# Reshaping a minibinder against a DUF4255 protein

The binder covered a mostly helical surface on a DUF4255 domain-containing protein from Verrucomicrobiota, where hydrophobic patches lie among charged side chains. All structures and outcomes here, whether gains, losses or ties, are computational estimates rather than measurements.

Target: MTFSEFYQLLESHPDHGITLTLPDQTQAPSHFHITEVASISKAFLDCGGRQHSENSCVLQIWVADDFDHRIKARKLIKILTKARALFVSEDIPVEFEHEAPVLTRLPIETHIVDKDVIIFTLHSKEADCLAKDLCLPKRDFSLPDIPSRSSIAARR

Starting 86-residue binder: SVSEEELTPEERELLEELRERIFEVMRERGFSEERAEEYFEEMKKPFLIFLEVRRKNNAPIEALEEKVDGFVRDFRLLLDIGEDYF

Computed backbone of the complex, before any changes:
């Protein structure tokens, strides 16, 4: 889900609450706050030496002792509006950053708009090799089996 | 950070366009020019932040034009849904 898609979803439902379903199928505490909006750029080389870059908008969530706090989409709209100046492109993914128990950035897998809440389901990023042909063993490459006995047996 | 004195002529034109459009939005809703000036001063901050971001990323002036349109659109949205921009 990109920043522009995320923002558009929120503006369509300003009075909806927000819930986050974590990869372990539990929910983040309902009284979470947004403490940072970050523009994060990652430039890296894969195992084959190719250059890559990724950009994302990261929303850091935080939980305190104000158990009655409930964030509404209108509040997220305000937060994103203030942060919009950080982004040249809004065709970038939105991720949540959450500590439970370690600080982890979680992409949005899917969402459901219910009567009075928007439910975002988050997933964990998977490690992957972008140059699998160069990184993985070639155990299944098609080298022929060599049953050399057949030529000897063909004599009679 | 970028200051108002460091603007190119094109950037100054876009900042003035932002001001005019903020004032237009405020007039449509019956707010005073004094209130409009307060909102513009707050909107100047993200404008200058984006100028720095644009320059660091070598983005063209068209990116600033689009961002000004977005700032005005966002400002209208916040007022329409009852949120204060501050």
């Amino acid at each position: 889900m990109t920043f522009s898609e995320f923002y558009q979803l929120l503006e369509s439902h300003p009075d909806h609450g927000i819930t986050l379903t974590l990869p372990d199928q539990t929910q983040a505490p309902s009284h979470f706050h947004i403490t940072e909006v970050a523009s994060i750029s990652k430039a890296f080389l894969d195992c084959g030496g190719r250059q890559h870059s990724e950009n994302s908008c990261v929303l850091q969530i935080w939980v305190a002792d104000d158990f009655d706090h409930r964030i509404k989409a209108r509040k997220l709209i305000k937060i994103l509006t203030k942060a919009r100046a950080l982004f040249v492109s809004e065709d970038i993914p939105v991720e949540f950053e959450h500590e439970a128990p370690v600080l982890t950035r979680l992409p949005i897998e899917t969402h459901i708009v219910d009567k009075d809440v928007i439910i975002f389901t988050l997933h964990s990023k998977e490690a992957d090799c972008l140059a699998k042909d160069l990184c993985l063993p070639k155990r299944d490459f098609s080298l022929p089996d060599i049953p050399s006995r057949s030529s000897i047996a063909a004599r009679r | 950070s970028v200051s108002e004195e460091e603007l190119t002529p094109e950037e100054r034109e876009l900042l003035e366009e932002l001001r005019e459009r903020i004032f237009e939005v405020m007039r449509e809703r019956g707010f005073s020019e004094e209130r409009a000036e307060e909102y513009f001063e707050e909107m100047k901050k993200p404008f200058l932040i984006f100028l720095e971001v644009r320059r660091k990323n070598n983005a063209p002036i068209e990116a600033l034009e689009e961002k000004v349109d977005g700032f005005v659109r966002d400002f209208r949205l916040l007022l329409d849904i009852g949120e204060d921009y501050f």

Every substitution was in the binder and was made on the best design so far, initially the starting sequence.

## Helix 3 and its neighbors

Trial 1 combined L77D and L78W in helix 3. L77 had rested on the target's Y7 and E11, and L78 on its I77, K78 and T81. After these substitutions, the binder likely bound far more loosely. No reliable pose emerged; aspartate may have repelled the target's E11, or tryptophan crowded the site.

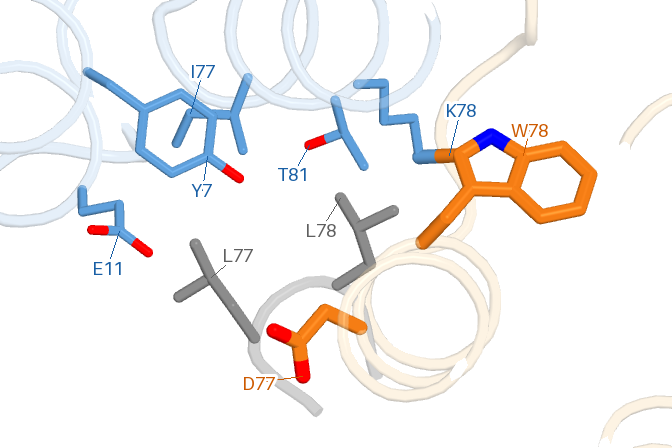
L77D and L78W by target Y7, E11, I77, K78 and T81, with old side chains gray, new ones orange and target residues blue. Only one of the repeated predictions is pictured each time, with dashes for its possible hydrogen bonds; the discussion ignores those that don't recur across predictions.

Trial 2 made F50A, D74N, L77V and Y85E. F50, in helix 2, had covered target A85 and V88, and Y85, in the tail, target T81. D74 had hydrogen-bonded to target Y7 and formed a salt bridge with target R84. The variant's estimated affinity was lower than that of the best design so far. A50 lost target V88, V77 lost target Y7, and N74 traded the salt bridge for a hydrogen bond, so reduced packing and charge pairing may both have mattered.

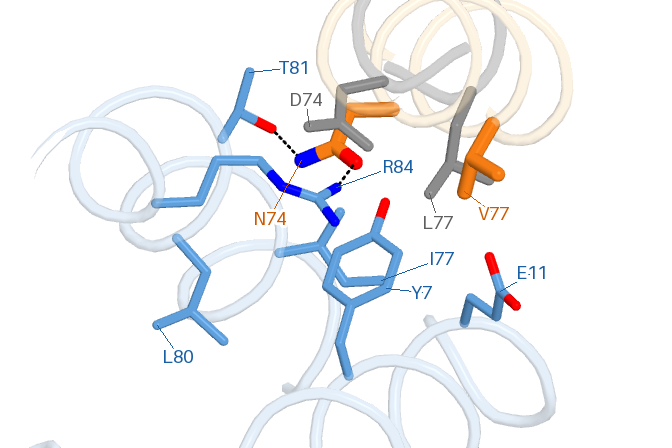
D74N and L77V near target Y7, E11 and R84.

Trial 3 paired F50N with K67E. Helix 3's K67 had hydrogen-bonded to the backbone of target R84 and F87 and formed a salt bridge with target E90. The pair was predicted to hurt binding badly and gave no dependable pose. Glutamate cannot donate those bonds, and asparagine poorly replaces a hydrophobic ring.

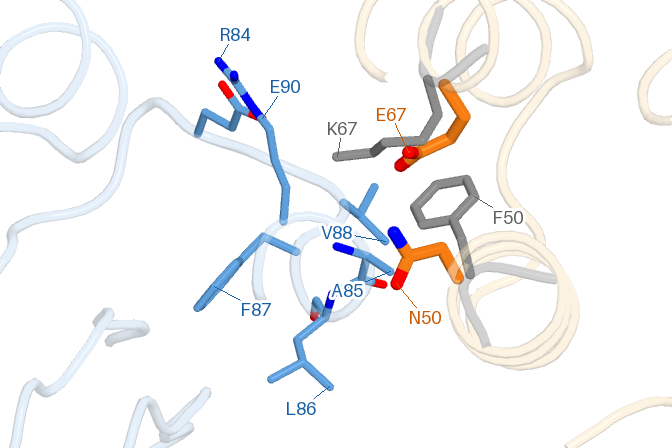
K67E and F50N, overlaid on the earlier pose, near target A85, V88 and E90.

Trial 4 tested I49L and I81V. I49, in helix 2, had touched target A85, and I81, in helix 3, target P14, R74 and I77. The expected effect on affinity was strongly detrimental. Placement became uncertain, perhaps because even conservative changes disturb a close fit.

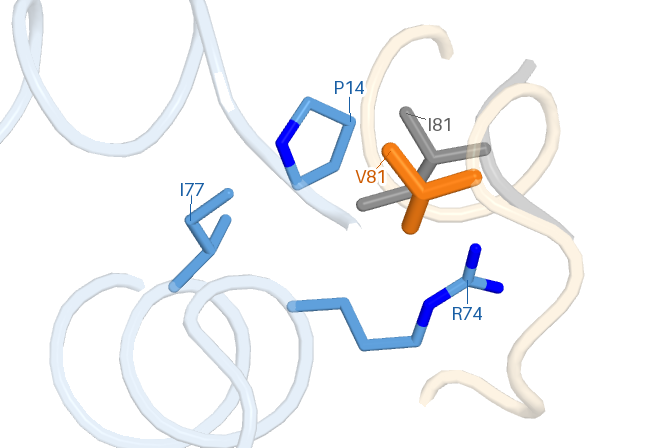
I81V by target P14, R74 and I77.

Trial 5 joined D74N and L77Q, altering the partners of the target's Y7, E11 and R84. Afterward, the binder likely held on much less tightly. No convincing pose remained, plausibly because a charge and a hydrophobic contact disappeared together.

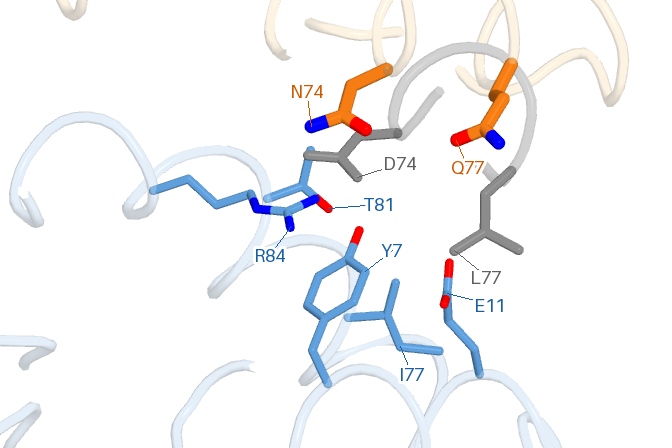
D74N and L77Q near target Y7, E11 and R84.

Trial 6 combined N57E, D74N, I81W and E83W. N57, in helix 2, had touched target V88, and the tail's E83, like I81, target R74. Estimated affinity fell far below that of the best design so far. With no trustworthy pose, crowding by two tryptophans was only one possible cause.

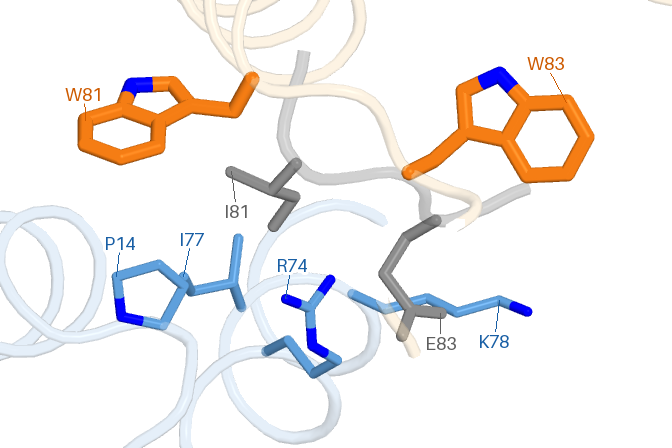
I81W and E83W, overlaid on the earlier pose, near target P14 and R74.

Trial 7 made L78A and G82N. L78 had met three target residues, while the tail's G82 only grazed target R74. The pair was computed to hurt binding severely and left the pose unresolved. Alanine may have opened a cavity, or asparagine restricted the backbone.

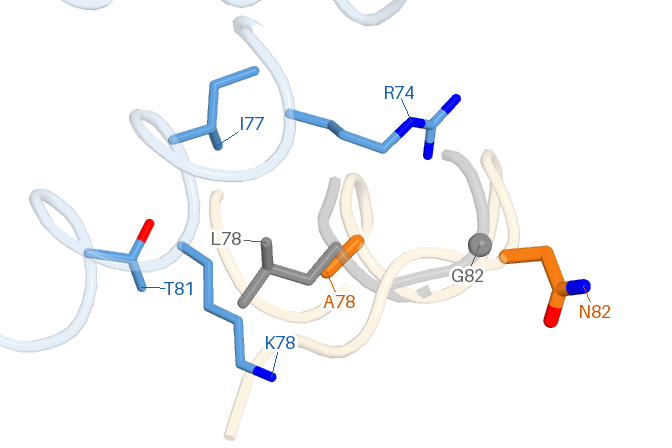
L78A and G82N, overlaid on the earlier pose, near target R74, I77, K78 and T81.

Trial 8 brought K67R, F71L, D74R and E83F. F71, in helix 3, had lain against target A85; the others had met target E90, R84 and R74, respectively. The predicted effect was highly detrimental. No reliable pose appeared, and placing an arginine opposite the target's R84 was one plausible cause.

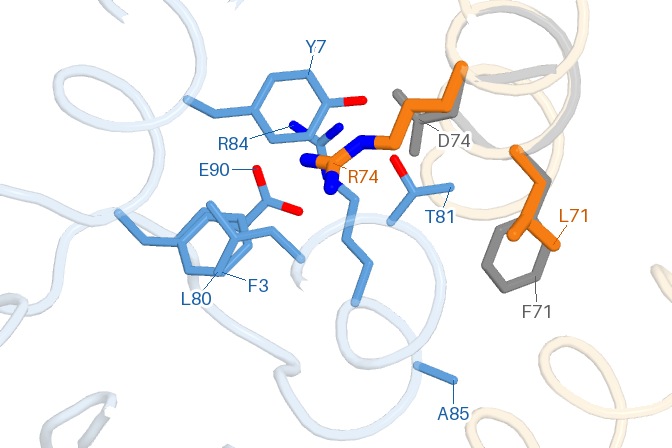
D74R and F71L, overlaid on the earlier pose, near target R84 and A85.

Trial 9 paired K67Y and I81A, changing the contacts with target E90 and with the patch around target P14. The binder then likely bound far more weakly. Its position was uncertain; tyrosine lacks lysine's charge, and alanine probably underfills the patch.

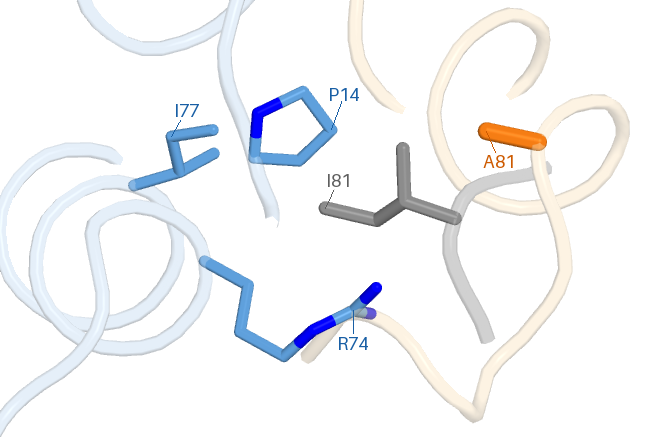
I81A, overlaid on the earlier pose, by target P14, R74 and I77.

## The loops and the ends of the interface

Trial 10 tested A59L and K67R. The loop residue A59 had just brushed target V88, while K67 paired with target E90. Estimated affinity stayed close to that of the best design so far. L59 packed against target V88, and R67 kept the salt bridge but not the backbone hydrogen bonds. Gains and losses may have canceled, and neither substitution was kept.

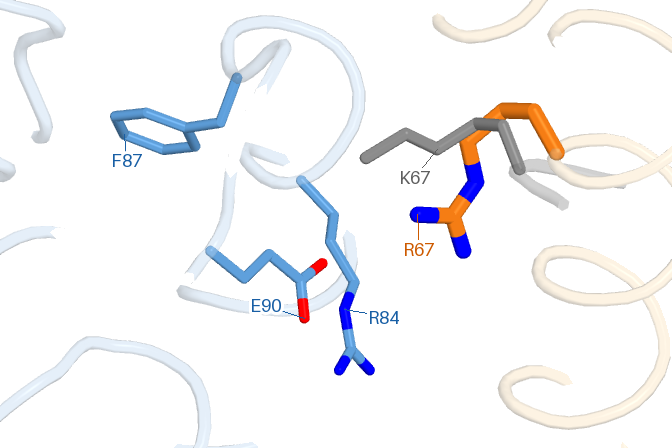
K67R by target R84, F87 and E90.

Trial 11 combined I81L and Y85I. I81 had occupied the patch around target P14, and Y85 had leaned on target T81. The pair was predicted to help binding, and both were carried forward. L81 retained target P14 and I77 and the backbone hydrogen bond to target R74, while I85 made no lasting contact. The binder's A59 settled against target V88, and its K67 and F71 against target R84. This suggested a better seating, though the contacts did not clearly explain the gain.

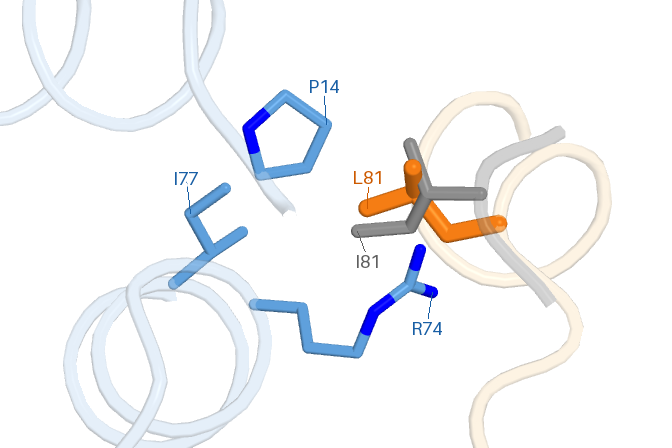
I81L by target P14, R74 and I77.

## Helices 1 and 2 and the interface rim

Trial 12 made L18F and P46L. L18, in helix 1, had no stable target contact, and P46, in helix 2, only skimmed target A85. The expected effect on affinity was beneficial, so both stayed. F18 remained off the interface, but L46 packed against target K82, and the binder's D84 gained a salt bridge with target K78. Leucine may have suited lysine's hydrocarbon stem and steadied the helix, although its contribution was not isolated.

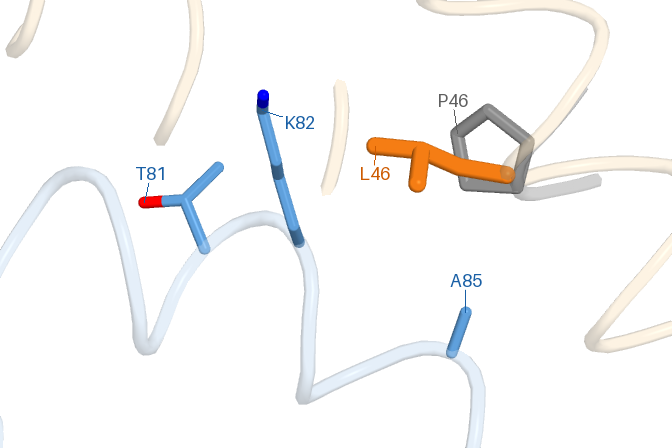
P46L by target T81, K82 and A85.

Trial 13 tried M26A in helix 1 and R54A in helix 2, where neither old residue had consistently touched the target. Afterward, the binder likely bound about as before. A54 only grazed target V88, suggesting little was gained or lost, and the pair was dropped.

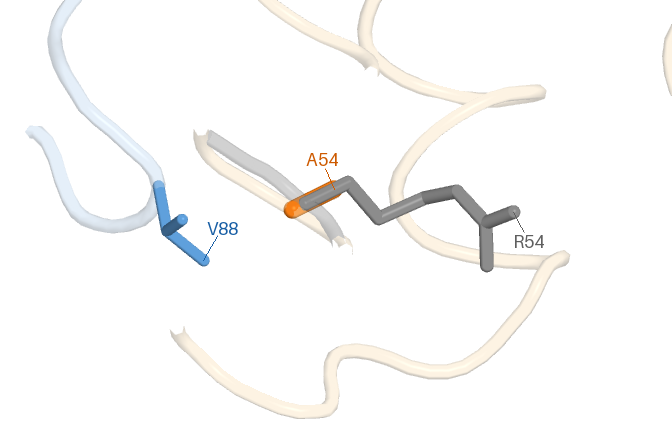
R54A near target V88.

Trial 14 combined T8S near the N-terminus, L15F in helix 1, and V68A and G70L in helix 3. None of the old residues had held a target contact. Estimated affinity exceeded that of the best design so far, and all four were retained. Only L70 reached the target, packing against its R84. Leucine may have covered the arginine's stem and stiffened helix 3, but the other substitutions could also have helped.

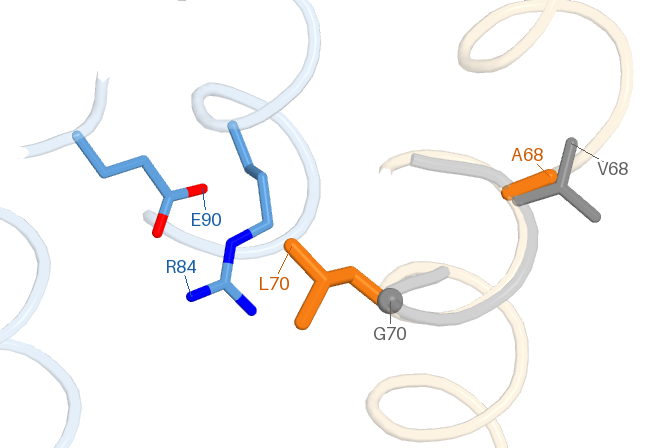
G70L and V68A near target R84 and E90.

Trial 15 tested E34A in helix 2 and E62S in helix 3, both without lasting target contacts. The pair was predicted neither to help nor to hurt binding and was not kept. The new residues also stayed off the interface, which probably explained the tie, although the binder's R73 lost a salt bridge with target E11.

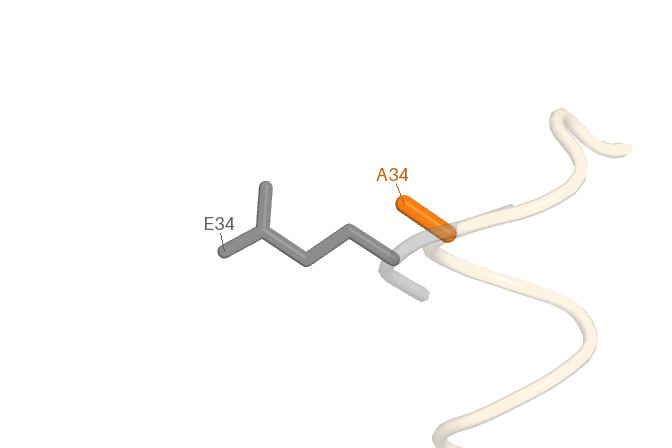
E34A, with no target residue close enough to draw.

## Across the hydrophobic face and the tail

Trial 16 paired A59L and L77E. A59 had been touching target V88, and L77 target E11. The computed effect on affinity was strongly detrimental. L59 kept its contact, while E77 put a negative charge beside the target's E11. Because A59L had been tolerated in trial 10, repulsion seemed the likelier cause.

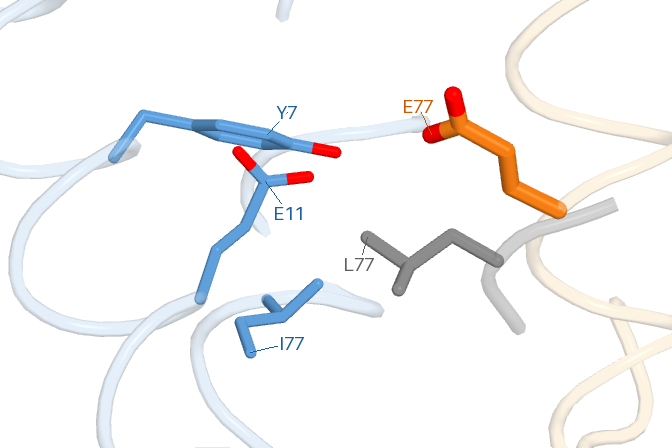
L77E by target Y7, E11 and I77.

Trial 17 made L46F, F50L, E83Q and I85M. L46 had covered target K82 and A85, and F50 target A85, F87 and V88; E83 had touched target R74, and I85 target K82. After these changes, the binder likely bound much more loosely. No credible pose remained, possibly because several packing surfaces were reshaped at once.

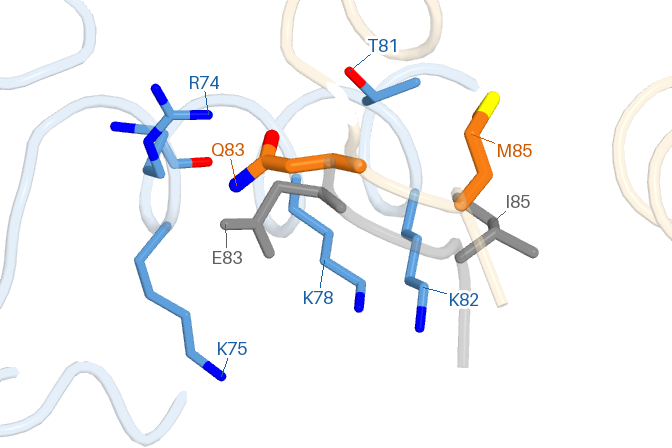
I85M and E83Q near target R74 and K82.

Trial 18 joined L46Q and L78W. L46 had rested on target K82 and A85, and L78 on target I77, K78 and T81. Estimated affinity was far below that of the best design so far. Q46 hydrogen-bonded to the backbone of target T81 and K82, while W78 hydrogen-bonded to target T81 but lost target I77. The binder's D84 also lost its salt bridge. The new hydrogen bonds apparently could not repay these losses and the missing leucine packing.

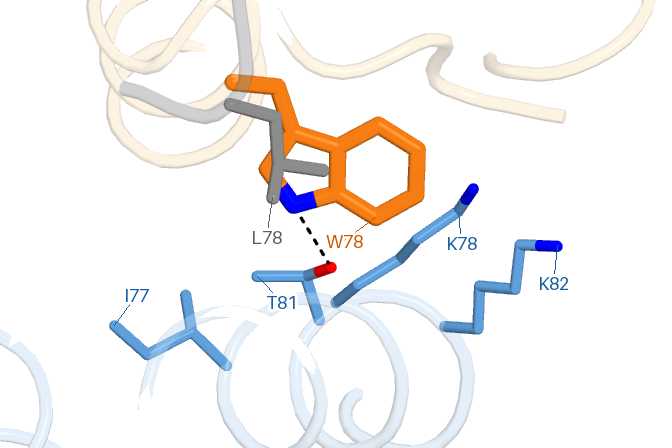
L78W by target I77, K78, T81 and K82.

## What the target asks of a binder

The best design overall came from trial 14 and carried T8S, L15F, L18F, P46L, V68A, G70L, I81L and Y85I. It was predicted to bind far better than the start, with a confidently modelled interface.

Final binder: SVSEEELSPEERELFEEFRERIFEVMRERGFSEERAEEYFEEMKKLFLIFLEVRRKNNAPIEALEEKADLFVRDFRLLLDLGEDIF

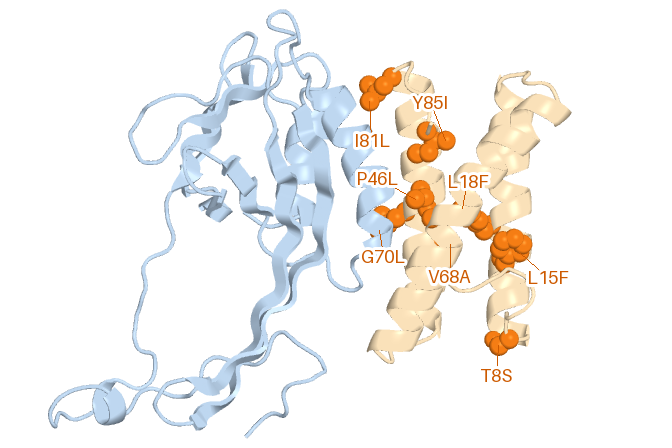
The final complex, with the target pale blue, the binder pale orange and changed side chains as orange spheres.

Substitutions always came in groups, so preferences at single positions are inferences. The predictions favor hydrophobic cover for the target's K82 to V88 stretch from the binder's L46, I49, F50, V53, L70 and F71. They also favor leucines at binder positions 77, 78 and 81, against the target's E11, T81 and P14, respectively. Among charges, they favor aspartate at binder position 74 facing target R84, aspartate at 84 facing target K78, and lysine or arginine at 67 facing target E90.

The predictions argue against acidic residues opposite the target's E11, against removing the binder's charges at 67 and 74, and against smaller side chains at binder positions 50, 78 and 81 or tryptophan at the latter two.